# Nanobody mutations at the interface with a ribonuclease P protein

A phenylalanine on a strand of the bacterial ribonuclease P protein component marks the site considered here, which also takes in helical residues and loops rich in arginine. The target comes from a Gammaproteobacteria bacterium, and the binder is a nanobody. All structures and binding effects described below are computed, and none has been measured.

Target sequence: MGQPRNPARKPGGLTRAQRLTKRTEFDSILQDADIRLTRFPVRLVAKANTLGFARLGTIVAKRNVRSAVDRNRVRRLLREWFRAHADRFRSYDIVLFVRDYSKPGDQLKATLENVLQDWDRRINKLGT

Starting nanobody: EVQLVESGGGLVQAGGSLRLSCVASGISIEDDLMAWYRQPPGNERDWVATILDDSTSYADSVKGRFTVSRDNAKNTLYLQMNSLEPEDTATYYCWDLMDDIWGQGTLVTVSS

In silico complex, binder last:
């Protein structure tokens, strides 16, 4: 497991600090999630962290998004969406699962809007 | 009908080995994020192992003794359990985290 330098912040992307990179971090979130939301084809699983900012991990189902190009497009869309709304995720580690993808991504974007509304409701209910 | 069905459990003496299978039907688990959990008698479910693509991770209590693997052609997840200890006694479950589907479980009893 290498120790890369923190990259310079780039417009439209996530810094390395905002990315979940260690397998143990993924496993911990999946085991002990505080929040689980489902809007097919998206699942959101989240666990509170102590960092003061949100981090993102993404998992795209190979069985339904078989092209590596399409999987990378989905991941880029998810990262752009996450960055645009990072304040709303407060201090949570977030894993987004995408189980399917239809080009050009309009359905995925619409689903993500619904997920964000569900998130806001759940967060207000928890008082965090 | 979508199902995950575990098998291969049973009674084994300490130091022994078992291989558990989790066969998926009605759904493909090809390259899905899959996990094994276990529930000891009277306790909560504990994480055992996770596989994502070709990458695996294990709970500290089973590292070096258990190996998770997958055969996409047979739509089957495996857990090879070696050097079994009485503390490994539990019902073992497979979980497809992508679709949030659990199997029914298979009981493993390790006698001292």
């Amino acid at each position: 497991m290498g120790q890369p330098r923190n990259p310079a912040r780039k417009p439209g992307g996530l810094t390395r600090a905002q990315r979940l990179t260690k397998r143990t971090e993924f496993d911990s979130i999946l085991q002990d999630a505080d929040i689980r939301l489902t809007r097919f084809p998206v699942r959101l699983v989240a666990k509170a962290n102590t960092l003061g900012f949100a981090r993102l991990g993404t998992i795209v189902a190979k069985r339904n998004v078989r092209s590596a190009v399409d999987r990378n497009r989905v991941r880029r869309l998810l990262r752009e969406w996450f960055r645009a709304h990072a304040d709303r995720f407060r201090s949570y580690d977030i894993v987004l699962f995408v189980r399917d993808y239809s080009k050009p991504g309009d359905q995925l974007k619409a689903t993500l809007e619904n997920v964000l509304q569900d998130w806001d409701r759940r967060i207000n209910k928890l008082g965090t | 009908e979508v199902q995950l069905v575990e098998s291969g459990g049973g009674l084994v003496q300490a130091g022994g080995s078992l291989r558990l299978s989790c066969v998926a039907s009605g759904i493909s688990i090809e390259d899905d994020l899959m996990a094994w959990y276990r529930q000891p008698p009277g306790n909560e479910r504990d994480w055992v192992a996770t596989i994502l693509d070709d990458s695996t991770s294990y709970a500290d209590s089973v590292k070096g003794r258990f190996t998770v693997s997958r055969d996409n052609a047979k739509n089957t997840l495996y857990l090879q359990m070696n050097s079994l200890e009485p503390e490994d006694t539990a019902t073992y479950y497979c979980w497809d985290l992508m679709d949030d589907i659990w199997g029914q479980g298979t009981l493993v009893t390790v006698s001292s």

Residues are numbered sequentially along each chain, without an antibody numbering scheme. Mutations always belong to the binder. Each trial is compared with the current lead, the best design up to that point. The first lead is the starting nanobody, which cannot be placed reliably on the target, so its residues have no assignable contacts.

## CDR1 and CDR2

Trial 1, S28D/L52I/S57T, adds a negative charge to CDR1 and puts β-branched side chains at two CDR2 positions. The combination is predicted to impair binding. Its placement remains uncertain, leaving no structural explanation.

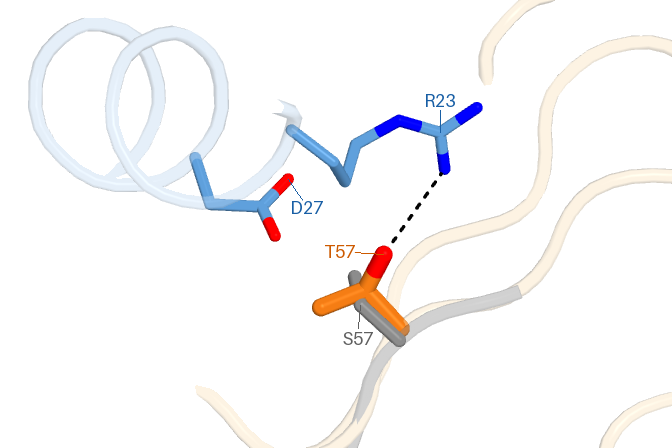
S57T is shown near target Arg23 and Asp27, with the old side chain gray, the new one orange and target residues blue, as in all close-ups. Here and below, any dashes link polar atoms that lie close in one sampled model; a bond that most other predictions lack is treated as absent in the text.

Trial 2, E30Q/T50V/S55R, neutralizes a CDR1 acid and, in CDR2, replaces one hydroxyl with a methyl group and a serine with arginine. Binding is predicted to weaken, and no dependable pose emerges. A more positive binder may suit this basic site poorly, although the mutations cannot be separated.

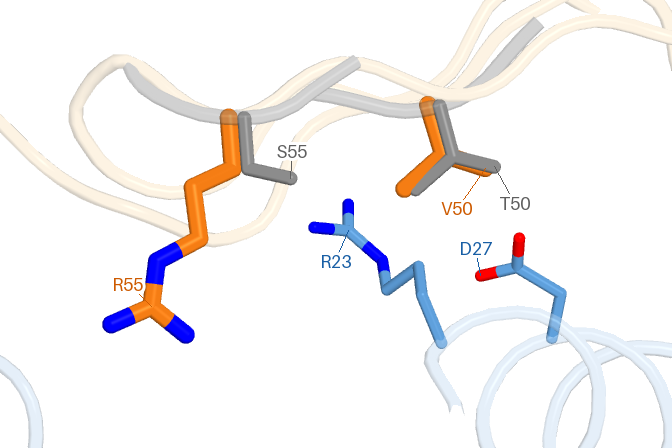
S55R and T50V are shown with target Arg23 and Asp27.

In trial 3, E30W/D53H exchanges an acid in each loop for an aromatic side chain. This pair is predicted to impair binding, with the complex still ill defined. The loss of negative charge is again a possible cause.

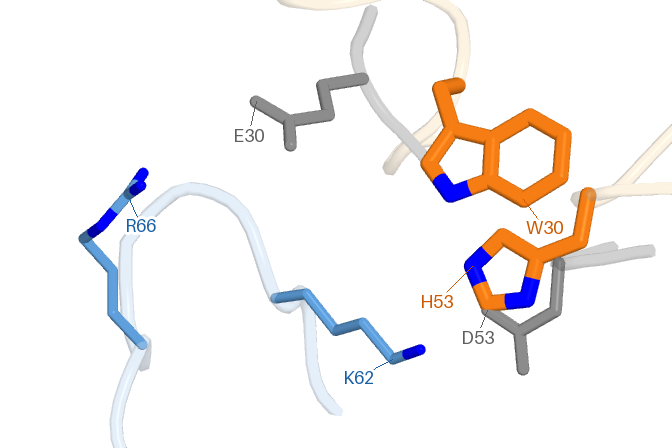
D53H and E30W are shown with target Lys62 and Arg66.

Trial 4 makes S28D alone, replacing a small hydroxyl side chain with a carboxylate. The prediction is for weaker binding and another uncertain pose. Extra negative charge is evidently not enough in this background.

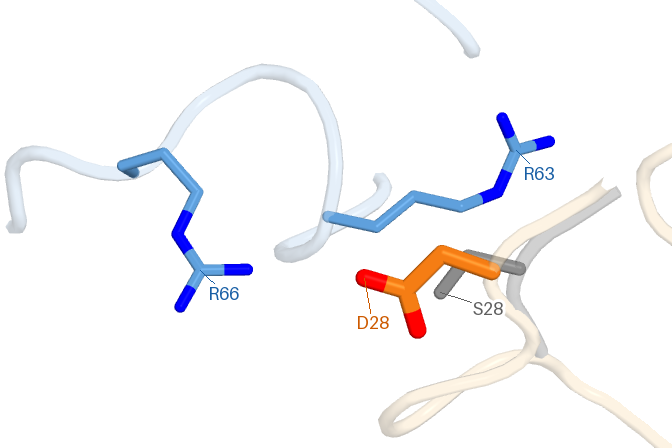
S28D is shown with target Arg63 and Arg66.

## CDR3 and the neighbouring loops

Trial 5, M98H, puts a polar ring in place of a flexible, hydrophobic CDR3 methionine. It is predicted to impair binding, and the model offers no trustworthy contacts to say why.

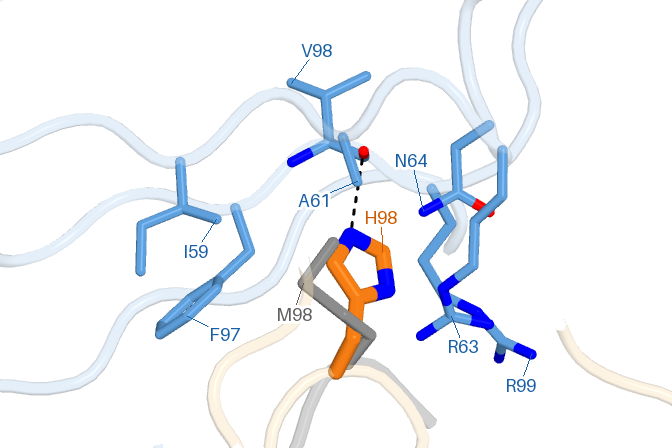
M98H is shown with target Ile59, Phe97, Arg99 and nearby residues.

Trial 6, T50G/L52F/D100Y, removes one CDR2 side chain, enlarges another and swaps a CDR3 acid for tyrosine. Predicted binding declines. The nanobody remains unplaced, and no single mutation can be blamed.

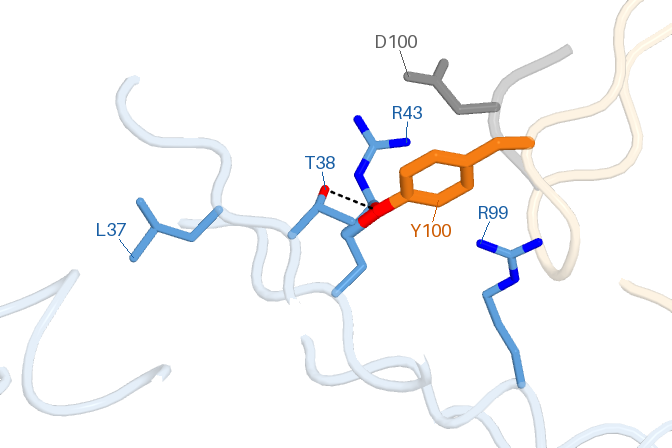
D100Y is shown with target Leu37, Thr38, Arg43 and Arg99.

Trial 7, M98L, keeps position 98 hydrophobic but makes it shorter and branched. This is also predicted to impair binding, without a settled pose from which to infer a reason.

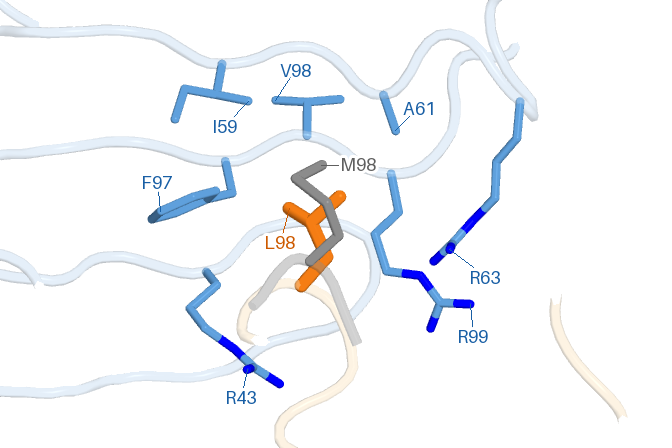
M98L is shown with target Arg43, Ile59, Phe97, Arg99 and nearby residues.

Trial 8, D31A/D99Y, replaces a CDR1 aspartate with alanine and a CDR3 aspartate with tyrosine. The pair is predicted to improve binding and becomes the current lead. A defined pose now appears, with binder Ala31 against target Asn64 and Arg99, and binder Tyr99 against target Phe40. A small residue may let CDR1 approach the target loops, and removing either acid may reduce the cost of burying charge. The trial does not show which mutation matters more.

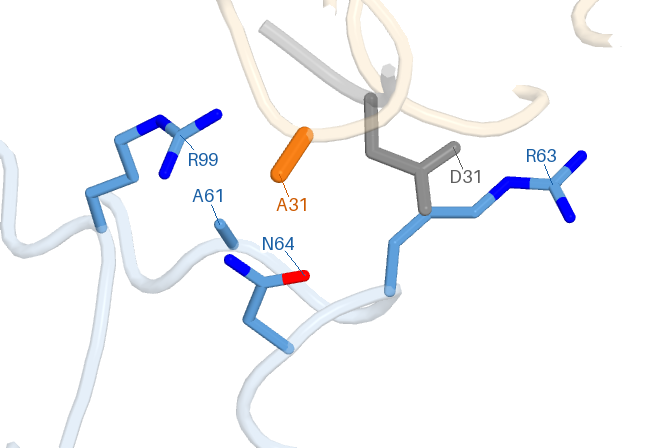
D31A is shown with target Ala61, Arg63, Asn64 and Arg99, with the earlier binder superimposed on the mutant.

## CDR1 and the target strands

Trial 9, E30A, truncates a glutamate that rests against target Arg63. Predicted binding is essentially unchanged, so the lead keeps Glu30. Alanine still touches Arg63, suggesting that the longer, charged side chain adds little at this stage.

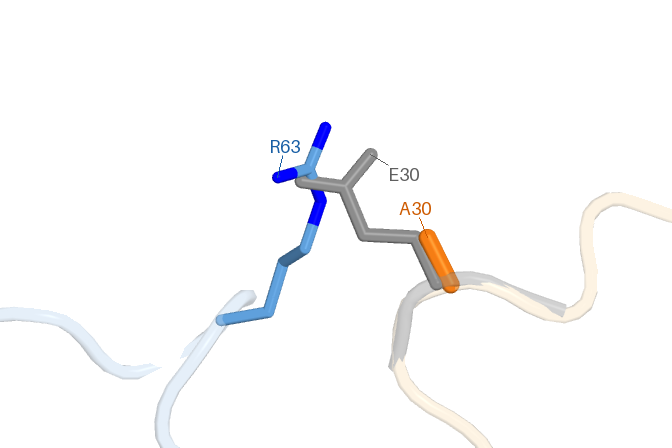
E30A is shown with target Arg63.

Trial 10, L33F, enlarges a leucine that only grazes target Leu30, Ile59 and Phe97. The mutation is predicted to impair binding, and the pose becomes unreliable. Although the surroundings are hydrophobic, they may lack room for a rigid ring at this position.

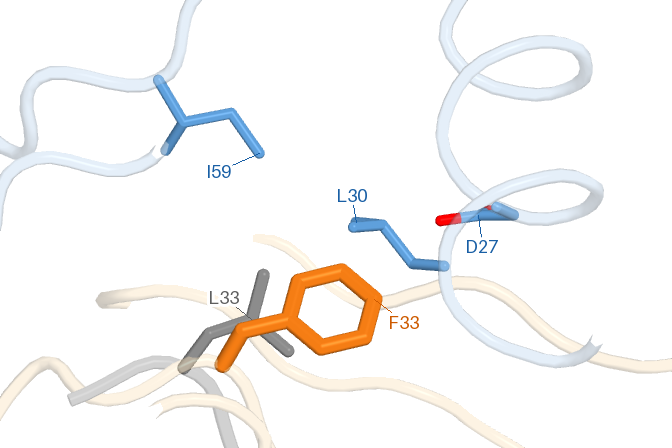
L33F is shown with target Asp27, Leu30 and Ile59.

Trial 11 combines S28D/L97F/M98W. In the current lead, Ser28 makes a backbone hydrogen bond with target Arg99. Binder Leu97 lies against target Leu30, Arg43 and Phe97, with a backbone hydrogen bond to Arg43, while binder Met98 covers target Phe40, Pro41, Arg43, Phe97 and Arg99. Together the mutations are predicted to improve binding, and all three are carried forward.

Binder Phe97 keeps the leucine's contacts and extends to target Val45. Trp98 keeps those of methionine and adds target Thr38 and Val42, whereas Asp28 only brushes Arg99. Elsewhere, binder Ala31 trades packing against target Asn64 for a backbone hydrogen bond, and binder Asp53 and Asp100 stop packing against target Lys62 and Arg43, respectively. Fuller coverage of the strands by the aromatic rings is a plausible source of the gain, but neither ring is tested alone.

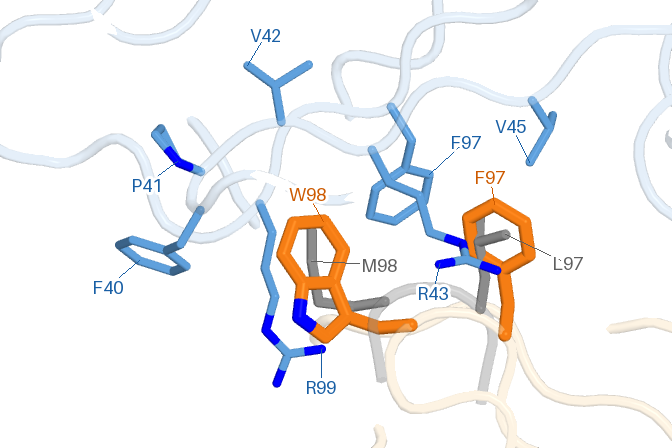
M98W and L97F are shown with target Phe40, Pro41, Val42, Arg43, Val45, Phe97 and Arg99.

## CDR2 and the helical edge

Trial 12, S57T, adds a methyl group to a serine that forms hydrogen bonds with target Arg23 and Asp27. It is predicted to leave binding about the same, and Ser57 stays. Threonine lies against Arg23 without those bonds, so packing may compensate for them, or they may contribute little.

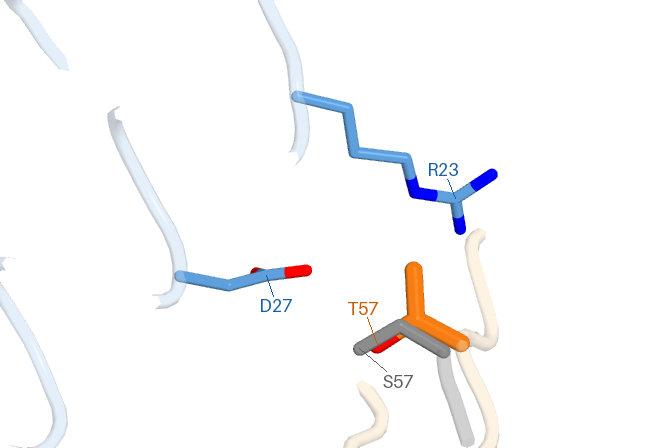
S57T is shown with target Arg23 and Asp27.

Trial 13 is D54W/S55W/W95F. Binder Asp54 forms a salt bridge with target Arg63, Ser55 has a hydrogen bond to target Arg23, and Trp95 in CDR3 lightly touches target Leu30 and Arg36. The set is predicted to impair binding severely. Trp54 and Phe95 find no stable partner, and Trp55 merely skims Arg23. Binder Leu33 gains contact with target Leu30, but Ser57 loses its bond to Arg23, and binder Leu52 and Phe97 lose packing against target Phe97 and Arg43, respectively. Bulky rings probably suit this charged edge poorly, though W95F may share responsibility.

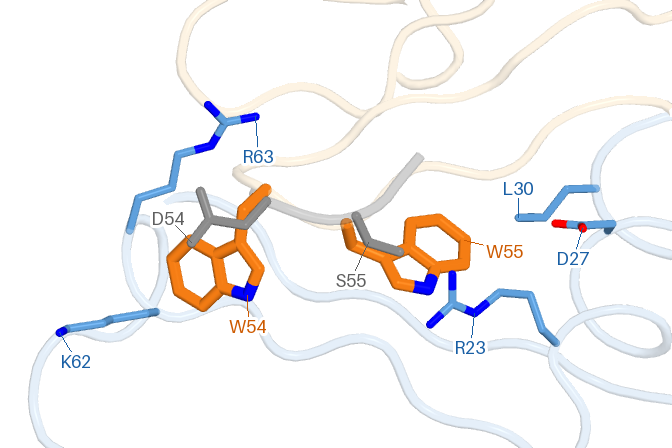
S55W and D54W are shown with target Arg23, Asp27, Leu30, Lys62 and Arg63.

## Around target Phe97 and Arg99

Trial 14, A31N, enlarges the alanine that makes a backbone hydrogen bond with target Asn64. Binding is predicted to suffer. Asparagine loses the bond and has only marginal contact with target Arg63. A small side chain probably lets the backbone come close, which would also fit the earlier gain when the similarly sized Asp31 was replaced.

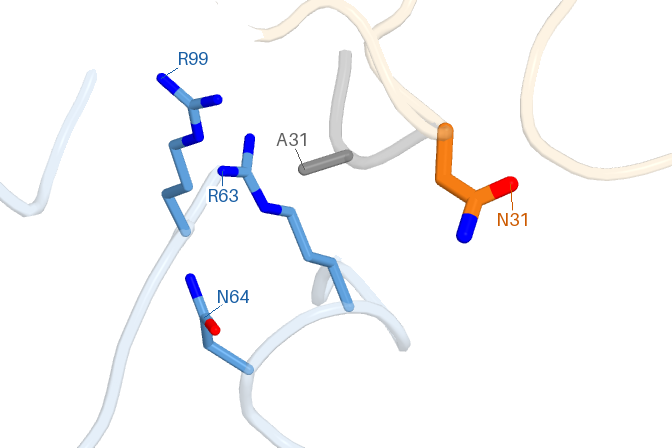
A31N is shown with target Arg63, Asn64 and Arg99.

Trial 15, D32A/F97W/W98F, removes an aspartate that lies against target Arg99 and forms a salt bridge with it. It also enlarges the ring touching target Leu30, Arg43, Val45 and Phe97, and shrinks the ring spanning target Thr38, Phe40 to Arg43, Phe97 and Arg99. A large impairment of binding is predicted, and the nanobody can no longer be placed with confidence. Each aromatic position may need its own ring size, but the simultaneous loss of the acid prevents a firm conclusion.

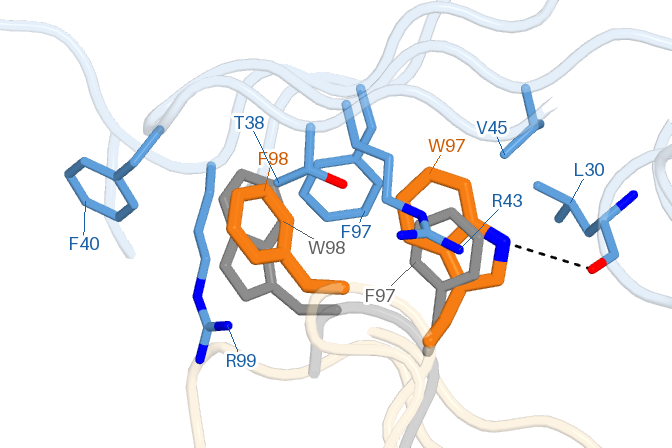
W98F and F97W are shown with target Leu30, Thr38, Phe40, Arg43, Val45, Phe97 and Arg99.

Trial 16, L52V, shortens a CDR2 leucine that sits against target Phe97. The mutation is predicted to improve binding and enters the current lead. Valine itself makes only light contact with target Arg23, Ile59 and Phe97. However, binder Leu33 now settles against target Leu30, and binder Asp28 gains a salt bridge to target Arg63 as Asp53 loses one. The smaller side chain may allow neighbouring residues to seat better.

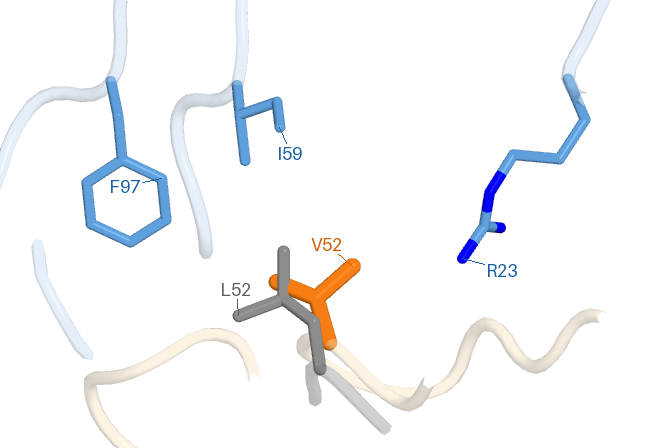
L52V is shown with target Arg23, Ile59 and Phe97.

Trial 17, D32E, lengthens the acid paired with target Arg99 by one methylene group. It is predicted to impair binding. Glutamate retains the salt bridge, so the contacts do not explain the result.

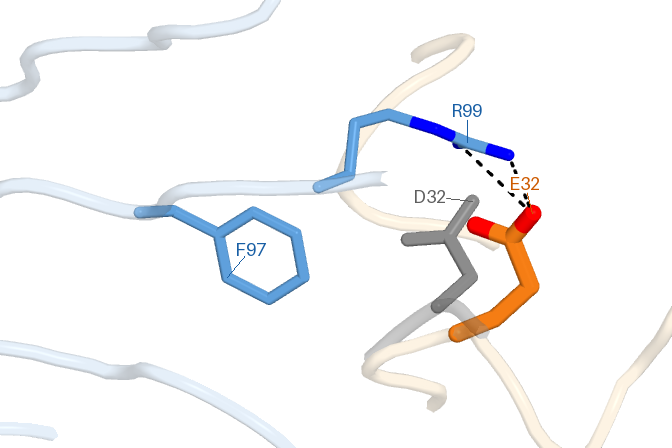
D32E is shown with target Phe97 and Arg99.

Trial 18, Y99N, replaces a binder tyrosine that by now only brushes target Arg99. The exchange is predicted to improve binding and is kept. Asn99 has no persistent target contact, while binder Ala31 gains a backbone hydrogen bond to Arg99 and Asp32 loses its salt bridge to it. The benefit is probably indirect, with the smaller residue letting Arg99 engage CDR1 differently. Since the starting design has the similarly sized aspartate here, neutrality may matter as well.

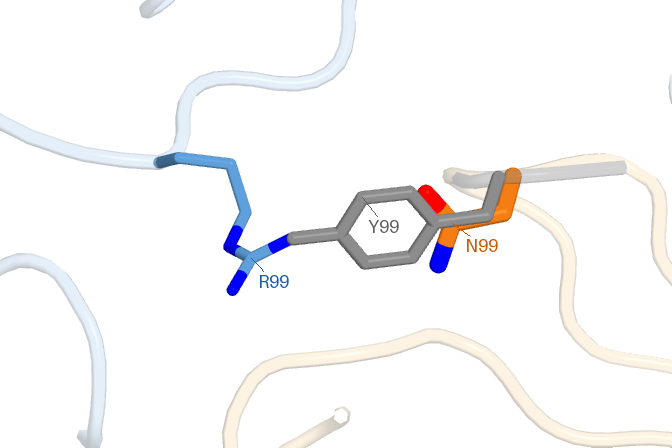
Y99N is shown with target Arg99.

## The assembled interface

The best design overall is that of trial 18, which differs from the start by S28D/D31A/L52V/L97F/M98W/D99N. It is predicted to bind far better than the starting nanobody, and its interface is modelled with confidence.

Final nanobody: EVQLVESGGGLVQAGGSLRLSCVASGIDIEADLMAWYRQPPGNERDWVATIVDDSTSYADSVKGRFTVSRDNAKNTLYLQMNSLEPEDTATYYCWDFWNDIWGQGTLVTVSS

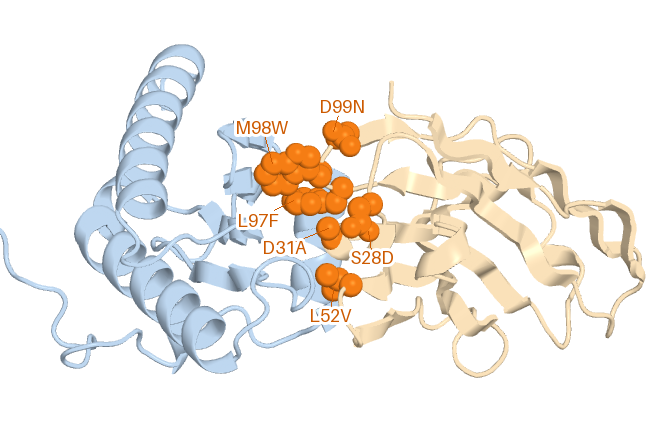
The whole final complex is shown with the target pale blue, the binder pale orange and side chains that differ from the start as orange spheres.

At the center of this site, the predictions favor aromatic residues in CDR3. Binder Phe97 covers target Leu30, Arg43, Val45 and Phe97, and Trp98 spreads from target Thr38 and Phe40 across to Arg99. Binder Leu33 and the framework residues Tyr37 and Trp47 extend the packing along the target helix, at Asp27, Leu30 and Gln31.

Around that center, the modelled interface matches basic target residues with acids: binder Asp28 and Glu30 with Arg63, Asp54 with Lys62, and Asp100 with Arg43. Binder Asp53 forms a hydrogen bond to the backbone of target Lys62, while Ser55 and Ser57 offer small hydroxyl side chains to target Arg23, with Ser57 also reaching Asp27. Not every polar contact appears essential, since E30A and S57T are tolerated where tested.

The predictions also favor compact side chains at several binder positions: alanine at 31, where backbone hydrogen bonds engage target Asn64 and Arg99, valine at 52 and asparagine at 99. They disfavor asparagine at 31, glutamate at 32 and phenylalanine at 33. On the evidence of combined mutations only, they also argue against tryptophans at 54 and 55 and against exchanging the rings at 97 and 98.